# Fitting an antibody to a DUF2283 protein

A phenylalanine in a loop marks this site on a DUF2283 domain-containing protein from Bacillota. Two more phenylalanines and several acidic residues lie on the site's strands. The binder is an antibody Fv, with heavy (HC) and light (LC) chains each numbered sequentially. All structures and binding outcomes here are computed, not measured.

Target sequence: MIIVEKNEGVKINYSVDGTKLTLNDEMTLDLGKYERDFPVHIDICTNKFGFLSFGLSEKYVAQIDIPAREYQEVQNGTDEEGNPKIEMVPVAFDMDKVKLTLWSLEG

Starting design, the first incumbent: VH: QVQLVQSGAEVKKPGSSVKVSCKASGGTFSDYGIHWVRQAPGQGLEWMGIIIPSLYATYYNQRFKGRVTITADESTSTAYMELSSLRSEDTAVYYCARNRSSDPSKYIPGVWGQGTLVTVSS VL: DIVMTQTPLSLSVTPGQPASISCRSSQSIEDDDGTQYLHWYLQKPGQSPQLLIYEASNRESGVPDRFSGSGSGTDFTLKISRVEAEDVGVYYCMQSASAPSTFGQGTKLEIK

Here is the predicted structure of the unmutated complex.
């Protein structure tokens, strides 16, 4: 993951396990399932009591940016004339390309 | 008009796992959160966590950290709760409940399933 | 965790008489926009809980108008204007302000 700190101050705790991001040992997102053919942006907010949510709330806690799915050419055999058969297959989801932006919990 | 139908009662030994299912019918599933709440015999209600299937997100009560796994299968409109390393104090009725609304900022159990009794005895 | 304390724990009421149940939270559960993260449930004998009141004062669809909720901050009340036989069961308050969500210990309502 690419970690960006938006401002100074204490940030939410997080952990990563494969394609899963866990915030504060409470909320787990499967980021591999968010991948699309276009960039995806996810906002994580909190109310003033610390209950994390995906809707607009008191303040931002974290933001996740997932790049658009990439494709690569692979040869899938040959045709009857001996030419390579080329197809476009998706590149596997890469957690190292996902950006996590962290906001100060204090303001 | 949404109905939640849970899997049947189970008897388990300490140290094993249980997986309870919760199938939604008569309404939208994926945009609503599915809560899990348990009730030990003669006791109050304890919130275990929520899954929001369309957001691929789960939120757990830390009291169950490392023992509870909540999942969903959108194709069958079914949520699952798995509790591992069972103890006798895990004997309870386990309820699923659909969130009252599709608003992902509000966590309010609405319609409840019939409950699943899990008995853990040595 | 936010502790939810209900009083009384047991209530015996003559049919047609009013009933009142109090719920107190260990800290304020009122948001800056005035939203009260307090909900009321009824669990009838042998049944699953059912939502009665959400966000302190909003009656859920299908709930009789003899049920009303009020309160703010840390102090909340569920009122039944005229108790009927079908109202017997255990009433729970619940907060959704802070994770984990927590319930009160319950108030058992019986008919005298």
């Amino acid at each position: 993951m690419i970690i960006v700190e938006k401002n100074e101050g204490v940030k939410i705790n997080y952990s990563v396990d494969g394609t899963k991001l866990t915030l504060n040992d409470e909320m787990t997102l499967d980021l591999g399932k968010y991948e699309r053919d276009f960039p995806v942006h996810i906002d994580i907010c909190t109310n003033k009591f610390g209950f994390l949510s995906f809707g607009l709330s008191e303040k931002y806690v974290a933001q996740i940016d997932i790049p658009a799915r990439e494709y690569q050419e692979v040869q899938n055999g040959t045709d009857e004339e001996g030419n390579p058969k080329i197809e476009m297959v998706p590149v596997a989801f890469d957690m190292d390309k996902v950006k996590l932006t962290l906001w100060s919990l204090e303001g | 008009q949404v109905q939640l139908v849970q899997s049947g009662a189970e008897v388990k030994k300490p140290g094993s796992s249980v997986k309870v299912s919760c199938k939604a019918s008569g309404g939208t599933f994926s945009d609503y959160g599915i809560h899990w709440v348990r009730q030990a015999p003669g006791q109050g209600l304890e919130w275990m966590g929520i899954i929001i299937p369309s957001l691929y997100a789960t939120y757990y009560n830390q009291r169950f950290k490392g023992r509870v796994t909540i999942t969903a299968d959108e194709s069958t409109s079914t949520a699952y709760m798995e509790l591992s390393s069972l103890r006798s104090e895990d004997t309870a009725v386990y309820y699923c409940a659909r969130n009252r609304s599709s608003d992902p900022s509000k966590y309010i159990p609405g319609v409840w399933g019939q409950g699943t009794l899990v008995t853990v005895s040595s | 965790d936010i502790v939810m304390t209900q009083t009384p724990l047991s209530l015996s009421v003559t049919p047609g008489q009013p009933a009142s149940i109090s719920c107190r939270s260990s800290q304020s559960i009122e948001d800056d926009d005035g939203t009260q993260y307090l909900h009321w449930y009824l669990q009838k004998p042998g049944q699953s809980p059912q939502l009665l009141i959400y966000e302190a004062s909003n009656r859920e669809s299908g709930v009789p108008d003899r049920f009303s909720g009020s309160g703010s901050g840390t102090d909340f009340t569920l009122k039944i204007s005229r108790v009927e036989a079908e109202d017997v069961g255990v009433y729970y308050c619940m907060q959704s302000a802070s994770a984990p969500s927590t319930f009160g210990q319950g108030t058992k309502l019986e008919i005298k």

## Round 1

We begin with tyrosine in place of HC Ser105, which grazes target Ser53 and Leu56, and arginine in place of LC Ala97, which packs against target Phe49 and hydrogen-bonds through its backbone to Asn47. The prediction classes this mutant as affinity-reducing.

The tyrosine only brushes target Phe54, while arginine trades alanine's contacts for packing against Lys48. Several HC contacts also disappear, so either mutation could be responsible.

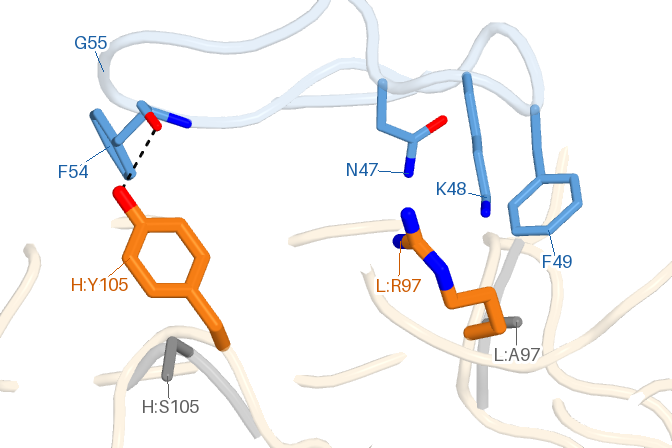
LC Ala97 to arginine and HC Ser105 to tyrosine near target Lys48, Phe49 and Phe54, with old side chains gray, new ones orange and target residues blue. Only one of the repeated predictions is pictured each time, with dashes for its possible hydrogen bonds; the discussion ignores those that don't recur across predictions.

## Round 2

Valine goes in place of HC Thr58, whose backbone pairs with target Thr28, and phenylalanine in place of HC Tyr107, a CDR-H3 residue that meets target Phe51 and hydrogen-bonds to the Leu52 backbone. Following these mutations, the binder is predicted to bind more tightly, and it becomes the incumbent.

Backbone pairing and ring packing persist, so the tyrosine's hydrogen bond appears dispensable. Contacts also shift around target Asp25 and Glu26, and neither mutation can claim sole credit.

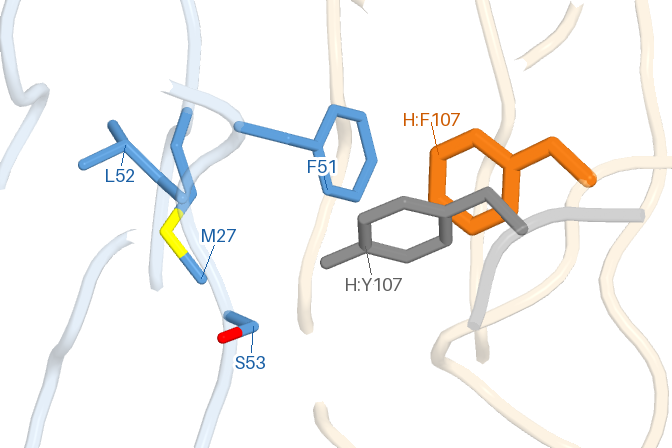
HC Tyr107 to phenylalanine, beside target Met27, Phe51 and Leu52.

## Round 3

Consider histidine in place of HC Phe107, which rests against target Phe51. Were the binder to adopt it, the expected result would be a large loss of binding.

Histidine still reaches Phe51, but its smaller, more polar ring is probably a poorer partner for that hydrophobic surface.

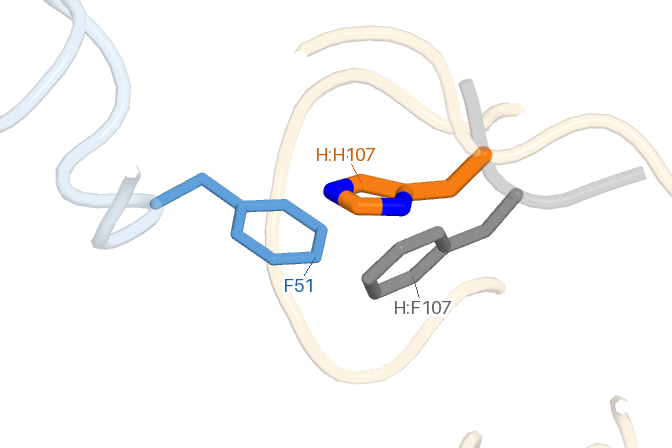
HC Phe107 to histidine, beside target Phe51.

## Round 4

Serine goes in place of HC Ala57, which touches target Phe54, and glycine in place of LC Glu30, whose backbone hydrogen-bonds to target Lys48. This variant is modelled as associating far less readily than the incumbent.

Both interactions survive, leaving the loss unexplained by contacts. A buried hydroxyl or a floppier CDR-L1 might be responsible.

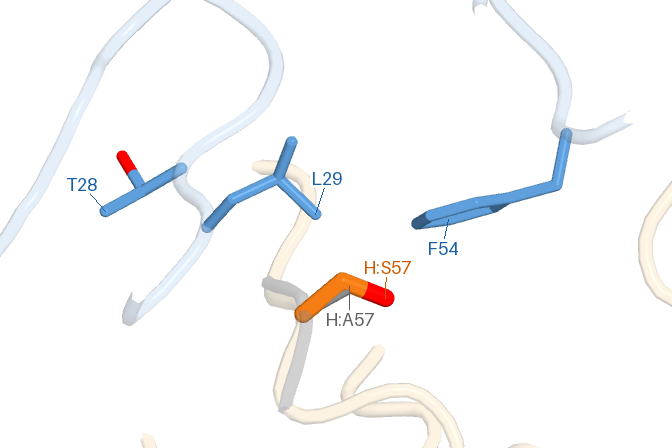
HC Ala57 to serine, near target Thr28, Leu29 and Phe54.

## Round 5

CDR-H2 receives glycine in place of HC Leu55 and aspartate in place of HC Tyr56. The leucine packs against target Phe54 and makes a backbone hydrogen bond to Tyr34; the tyrosine lies against target Lys33 and Tyr34 and pairs backbones with Asp30. The mutations are predicted to strongly disfavor complex formation.

Glycine takes over the backbone pairing, and aspartate forms a salt bridge with target Lys33 but sits near Asp30. Charge repulsion and lost packing on both aromatic rings plausibly outweigh the bridge.

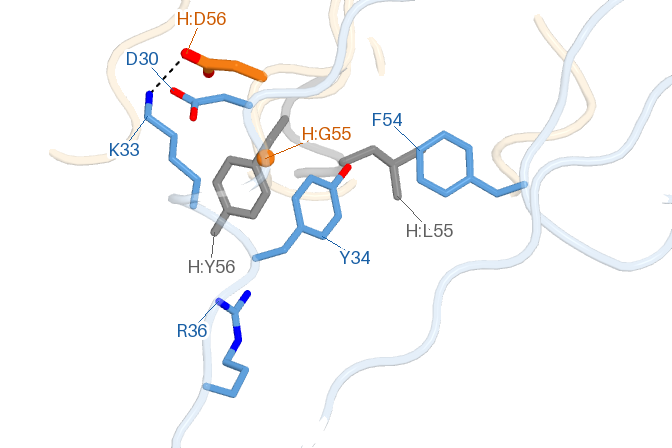
HC Leu55 to glycine and Tyr56 to aspartate, among target Asp30, Lys33, Tyr34 and Phe54.

## Round 6

Next come methionine in place of LC Ile29 and isoleucine in place of LC Ser98. Both old residues skim target Phe49, and the serine also skims Phe51. The computed classification is affinity-reducing.

Methionine remains peripheral, while the new isoleucine and LC Asp31 settle against Phe49. HC Tyr59 loses its packing with target Leu52, which may offset those gains.

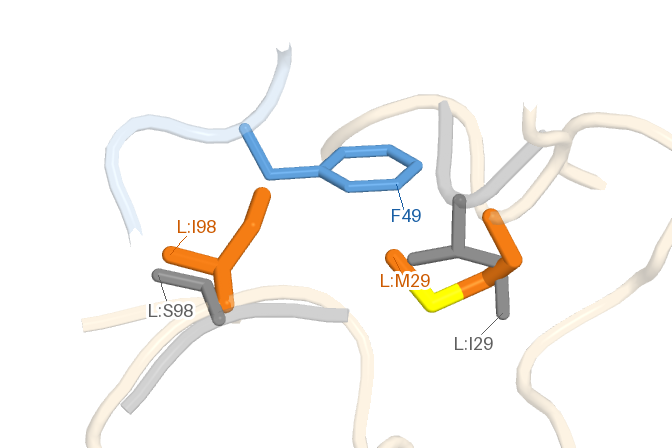
LC Ser98 to isoleucine and Ile29 to methionine, around target Phe49.

## Round 7

Leucine goes in place of HC Ile52, now without lasting target contact, and proline in place of LC Ser98, which skims target Phe49 and Phe51. Following this pair, the binder is expected to hold the target more tightly, and both mutations carry forward.

The leucine likewise finds no stable contact. Proline and LC Asp31 pack against Phe49, although HC Lys65 loses its salt bridge to target Asp25. Proline may steady CDR-L3, but its contribution is not isolated.

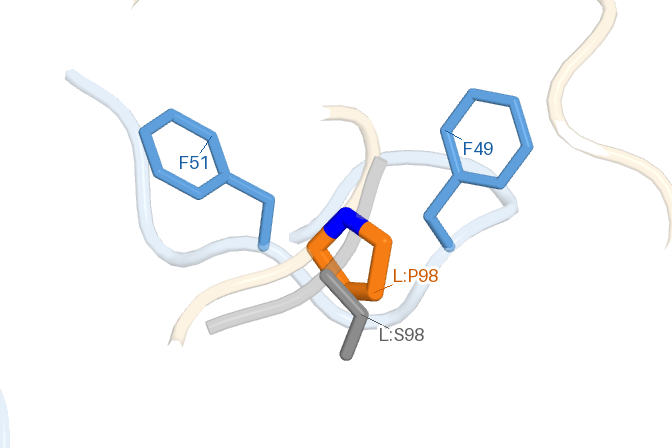
LC Ser98 to proline, beside target Phe49 and Phe51.

## Round 8

Take alanine in place of HC Leu55, which contacts target Tyr34 and Phe54, with proline in place of LC Ile29, at the edge of target Phe49. Were the binder to accept both, predicted binding would fall sharply.

Both positions keep their contacts, while HC Tyr59 stops packing against target Leu52. Alanine may cover Phe54 less fully, or proline may strain CDR-L1.

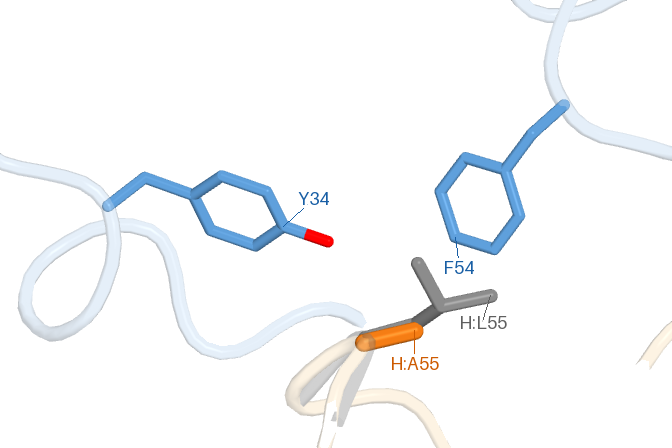
HC Leu55 to alanine, beside target Tyr34 and Phe54.

## Round 9

The mutation is tyrosine in place of LC Asp31, which lies against target Phe49. The variant is predicted to associate less readily than the incumbent.

Tyrosine keeps that packing and adds a hydrogen bond to target Asn47, so the contacts do not account for the decline.

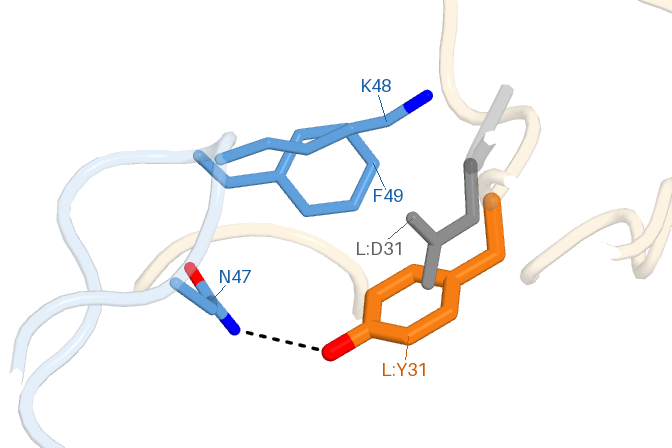
LC Asp31 to tyrosine, near target Asn47, Lys48 and Phe49.

## Round 10

CDR-L3 receives threonine in place of LC Ala99, which touches target Phe51. By prediction, this likely favors complex formation, and the mutant becomes the incumbent.

Threonine retains Phe51 while packing against and hydrogen-bonding to target Glu26, though HC Tyr59 loses its Phe51 packing. A side chain bearing both methyl and hydroxyl seems suited to this boundary between a ring and an acid.

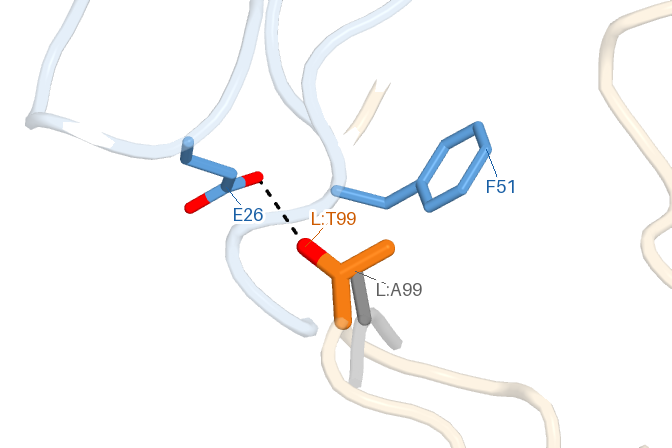
LC Ala99 to threonine, with target Glu26 and Phe51.

## Round 11

Asparagine goes in place of HC Phe107, the partner of target Phe51, and phenylalanine in place of LC Ala97, a partner of target Phe49. The prediction classes this mutant as strongly affinity-reducing.

Asparagine makes no lasting contact. The new ring meets Phe49, but CDR-L1 loses contacts with that residue and target Lys48. Both uncovering Phe51 and crowding around Phe49 could contribute.

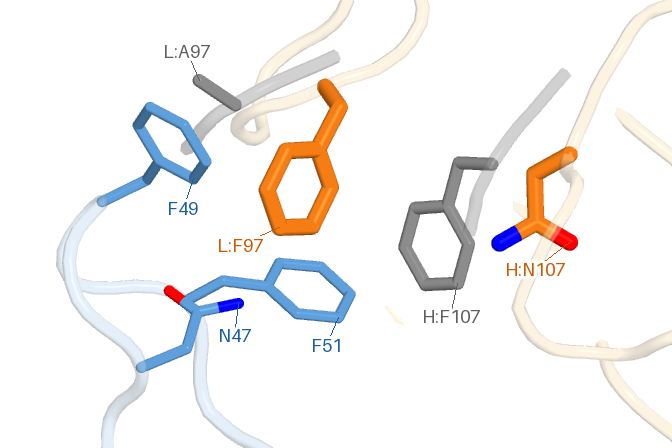
LC Ala97 to phenylalanine and HC Phe107 to asparagine, near target Asn47, Phe49 and Phe51.

## Round 12

CDR-L1 takes tyrosine in place of LC Ser28, which grazes target Phe49, and histidine in place of LC Tyr37, which packs against it. Following these mutations, the binder is expected to bind about as tightly as the incumbent, which stays.

Histidine preserves the packing, and the new tyrosine merely brushes target Lys48 and Phe49, consistent with little net change.

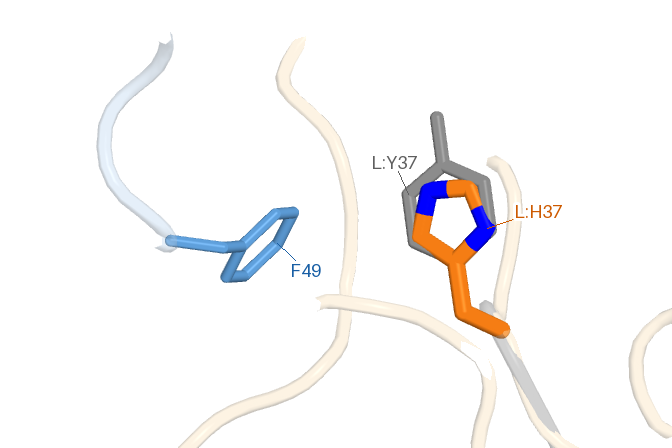
LC Tyr37 to histidine, beside target Phe49.

## Round 13

Now consider histidine in place of HC Phe107 and proline in place of LC Thr99. Both old residues touch target Phe51, and threonine also engages Glu26. Were the binder to take on both, the modelled result would be a loss of binding.

Both newcomers reach Phe51, but proline gives up the Glu26 interactions. Histidine alone is unfavorable in round 3, so proline's share is uncertain.

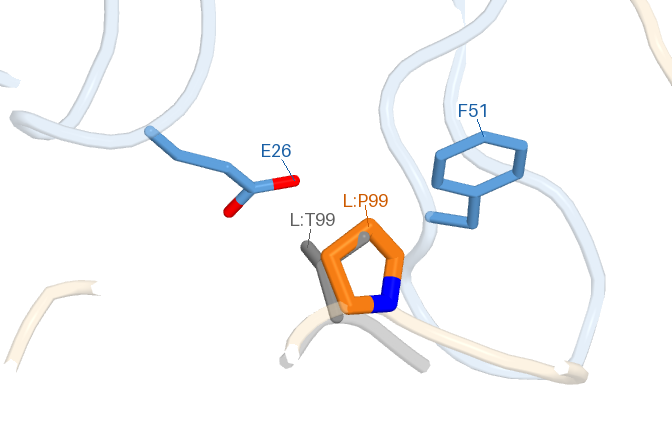
LC Thr99 to proline, with target Glu26 and Phe51.

## Round 14

Valine goes in place of HC Phe107, the ring resting on target Phe51. This variant is computed to associate less readily than the incumbent.

Valine scarcely reaches Phe51, and LC Thr99 loses its hydrogen bond to target Glu26. Hydrophobicity without reach appears insufficient.

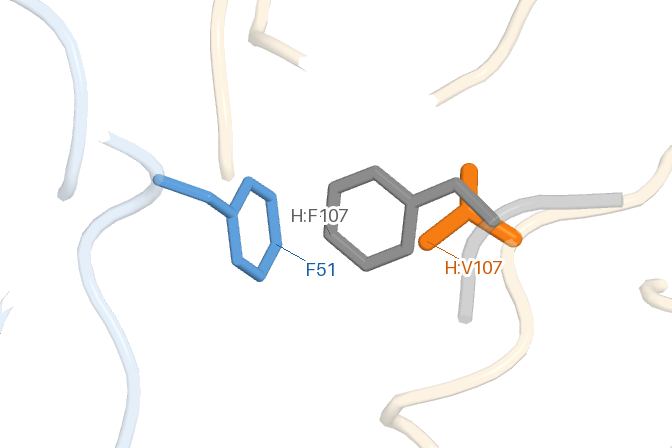
HC Phe107 to valine, beside target Phe51.

## Round 15

Arginine goes in place of HC Tyr59, which packs against target Met27 and Leu52 and hydrogen-bonds to the latter's backbone. With it comes methionine in place of HC Phe107, against target Phe51. Together they are predicted to strongly disfavor complex formation.

No reliable bound arrangement emerges, so new contacts cannot be described. A charge entering a hydrophobic patch is one possible cause.

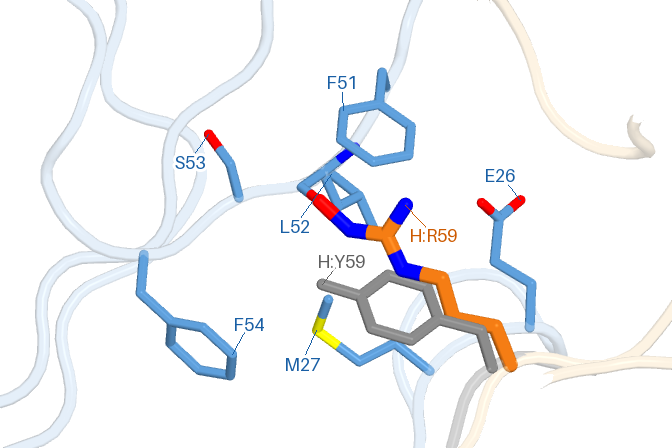
HC Tyr59 to arginine, near target Glu26, Met27, Phe51 and Leu52.

## Round 16

Isoleucine goes in place of HC Leu55, which contacts target Tyr34 and Phe54, and serine in place of LC Thr99, which spans target Glu26 and Phe51. The predicted classification is affinity-reducing.

Isoleucine keeps leucine's contacts, while serine keeps the packing but loses the Glu26 hydrogen bond. HC Ala57 and Tyr59 also stop packing against target Phe54 and Leu52, respectively. Altered branching or a less well oriented hydroxyl could be at work.

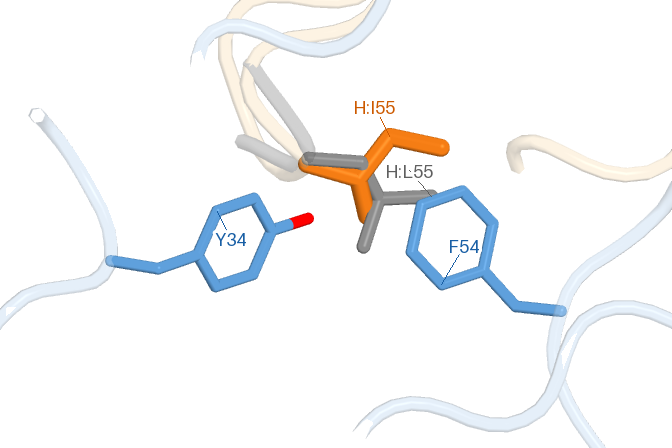
HC Leu55 to isoleucine, beside target Tyr34 and Phe54.

## What this target wants

The best design is the round 10 incumbent, carrying HC Leu52, Val58 and Phe107 with LC Pro98 and Thr99. Its predicted binding is far better than the starting design's, and its interface is confidently modelled.

Final sequence: VH: QVQLVQSGAEVKKPGSSVKVSCKASGGTFSDYGIHWVRQAPGQGLEWMGIILPSLYAVYYNQRFKGRVTITADESTSTAYMELSSLRSEDTAVYYCARNRSSDPSKFIPGVWGQGTLVTVSS VL: DIVMTQTPLSLSVTPGQPASISCRSSQSIEDDDGTQYLHWYLQKPGQSPQLLIYEASNRESGVPDRFSGSGSGTDFTLKISRVEAEDVGVYYCMQSAPTPSTFGQGTKLEIK

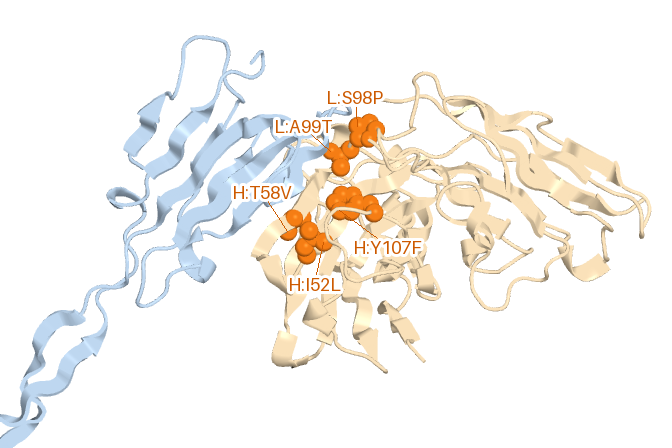
The final complex, with the target pale blue, the binder pale orange and side chains that differ from the start as orange spheres.

The predictions favor covering the target's three phenylalanines. For Phe51, they prefer phenylalanine at HC 107 and threonine at LC 99, whose hydroxyl can also reach target Glu26. Phe54 takes the nonpolar HC Leu55 and Ala57. Phe49 is surrounded by LC Asp31, Tyr37 and the compact Ala97 and Pro98, with histidine apparently tolerated at LC 37. Alongside, HC Tyr56, Val58 and Tyr60 pair backbones with target Asp30, Thr28 and Glu26, HC Tyr59 covers target Met27 and Leu52, and LC Asp32 forms a salt bridge with target Lys48.

The predictions discourage polar or short side chains at HC 107 and tyrosine at LC 31. Less certainly, because the mutations come in pairs, they argue against shrinking HC 55, placing charges at HC 56 or 59, and enlarging LC 97.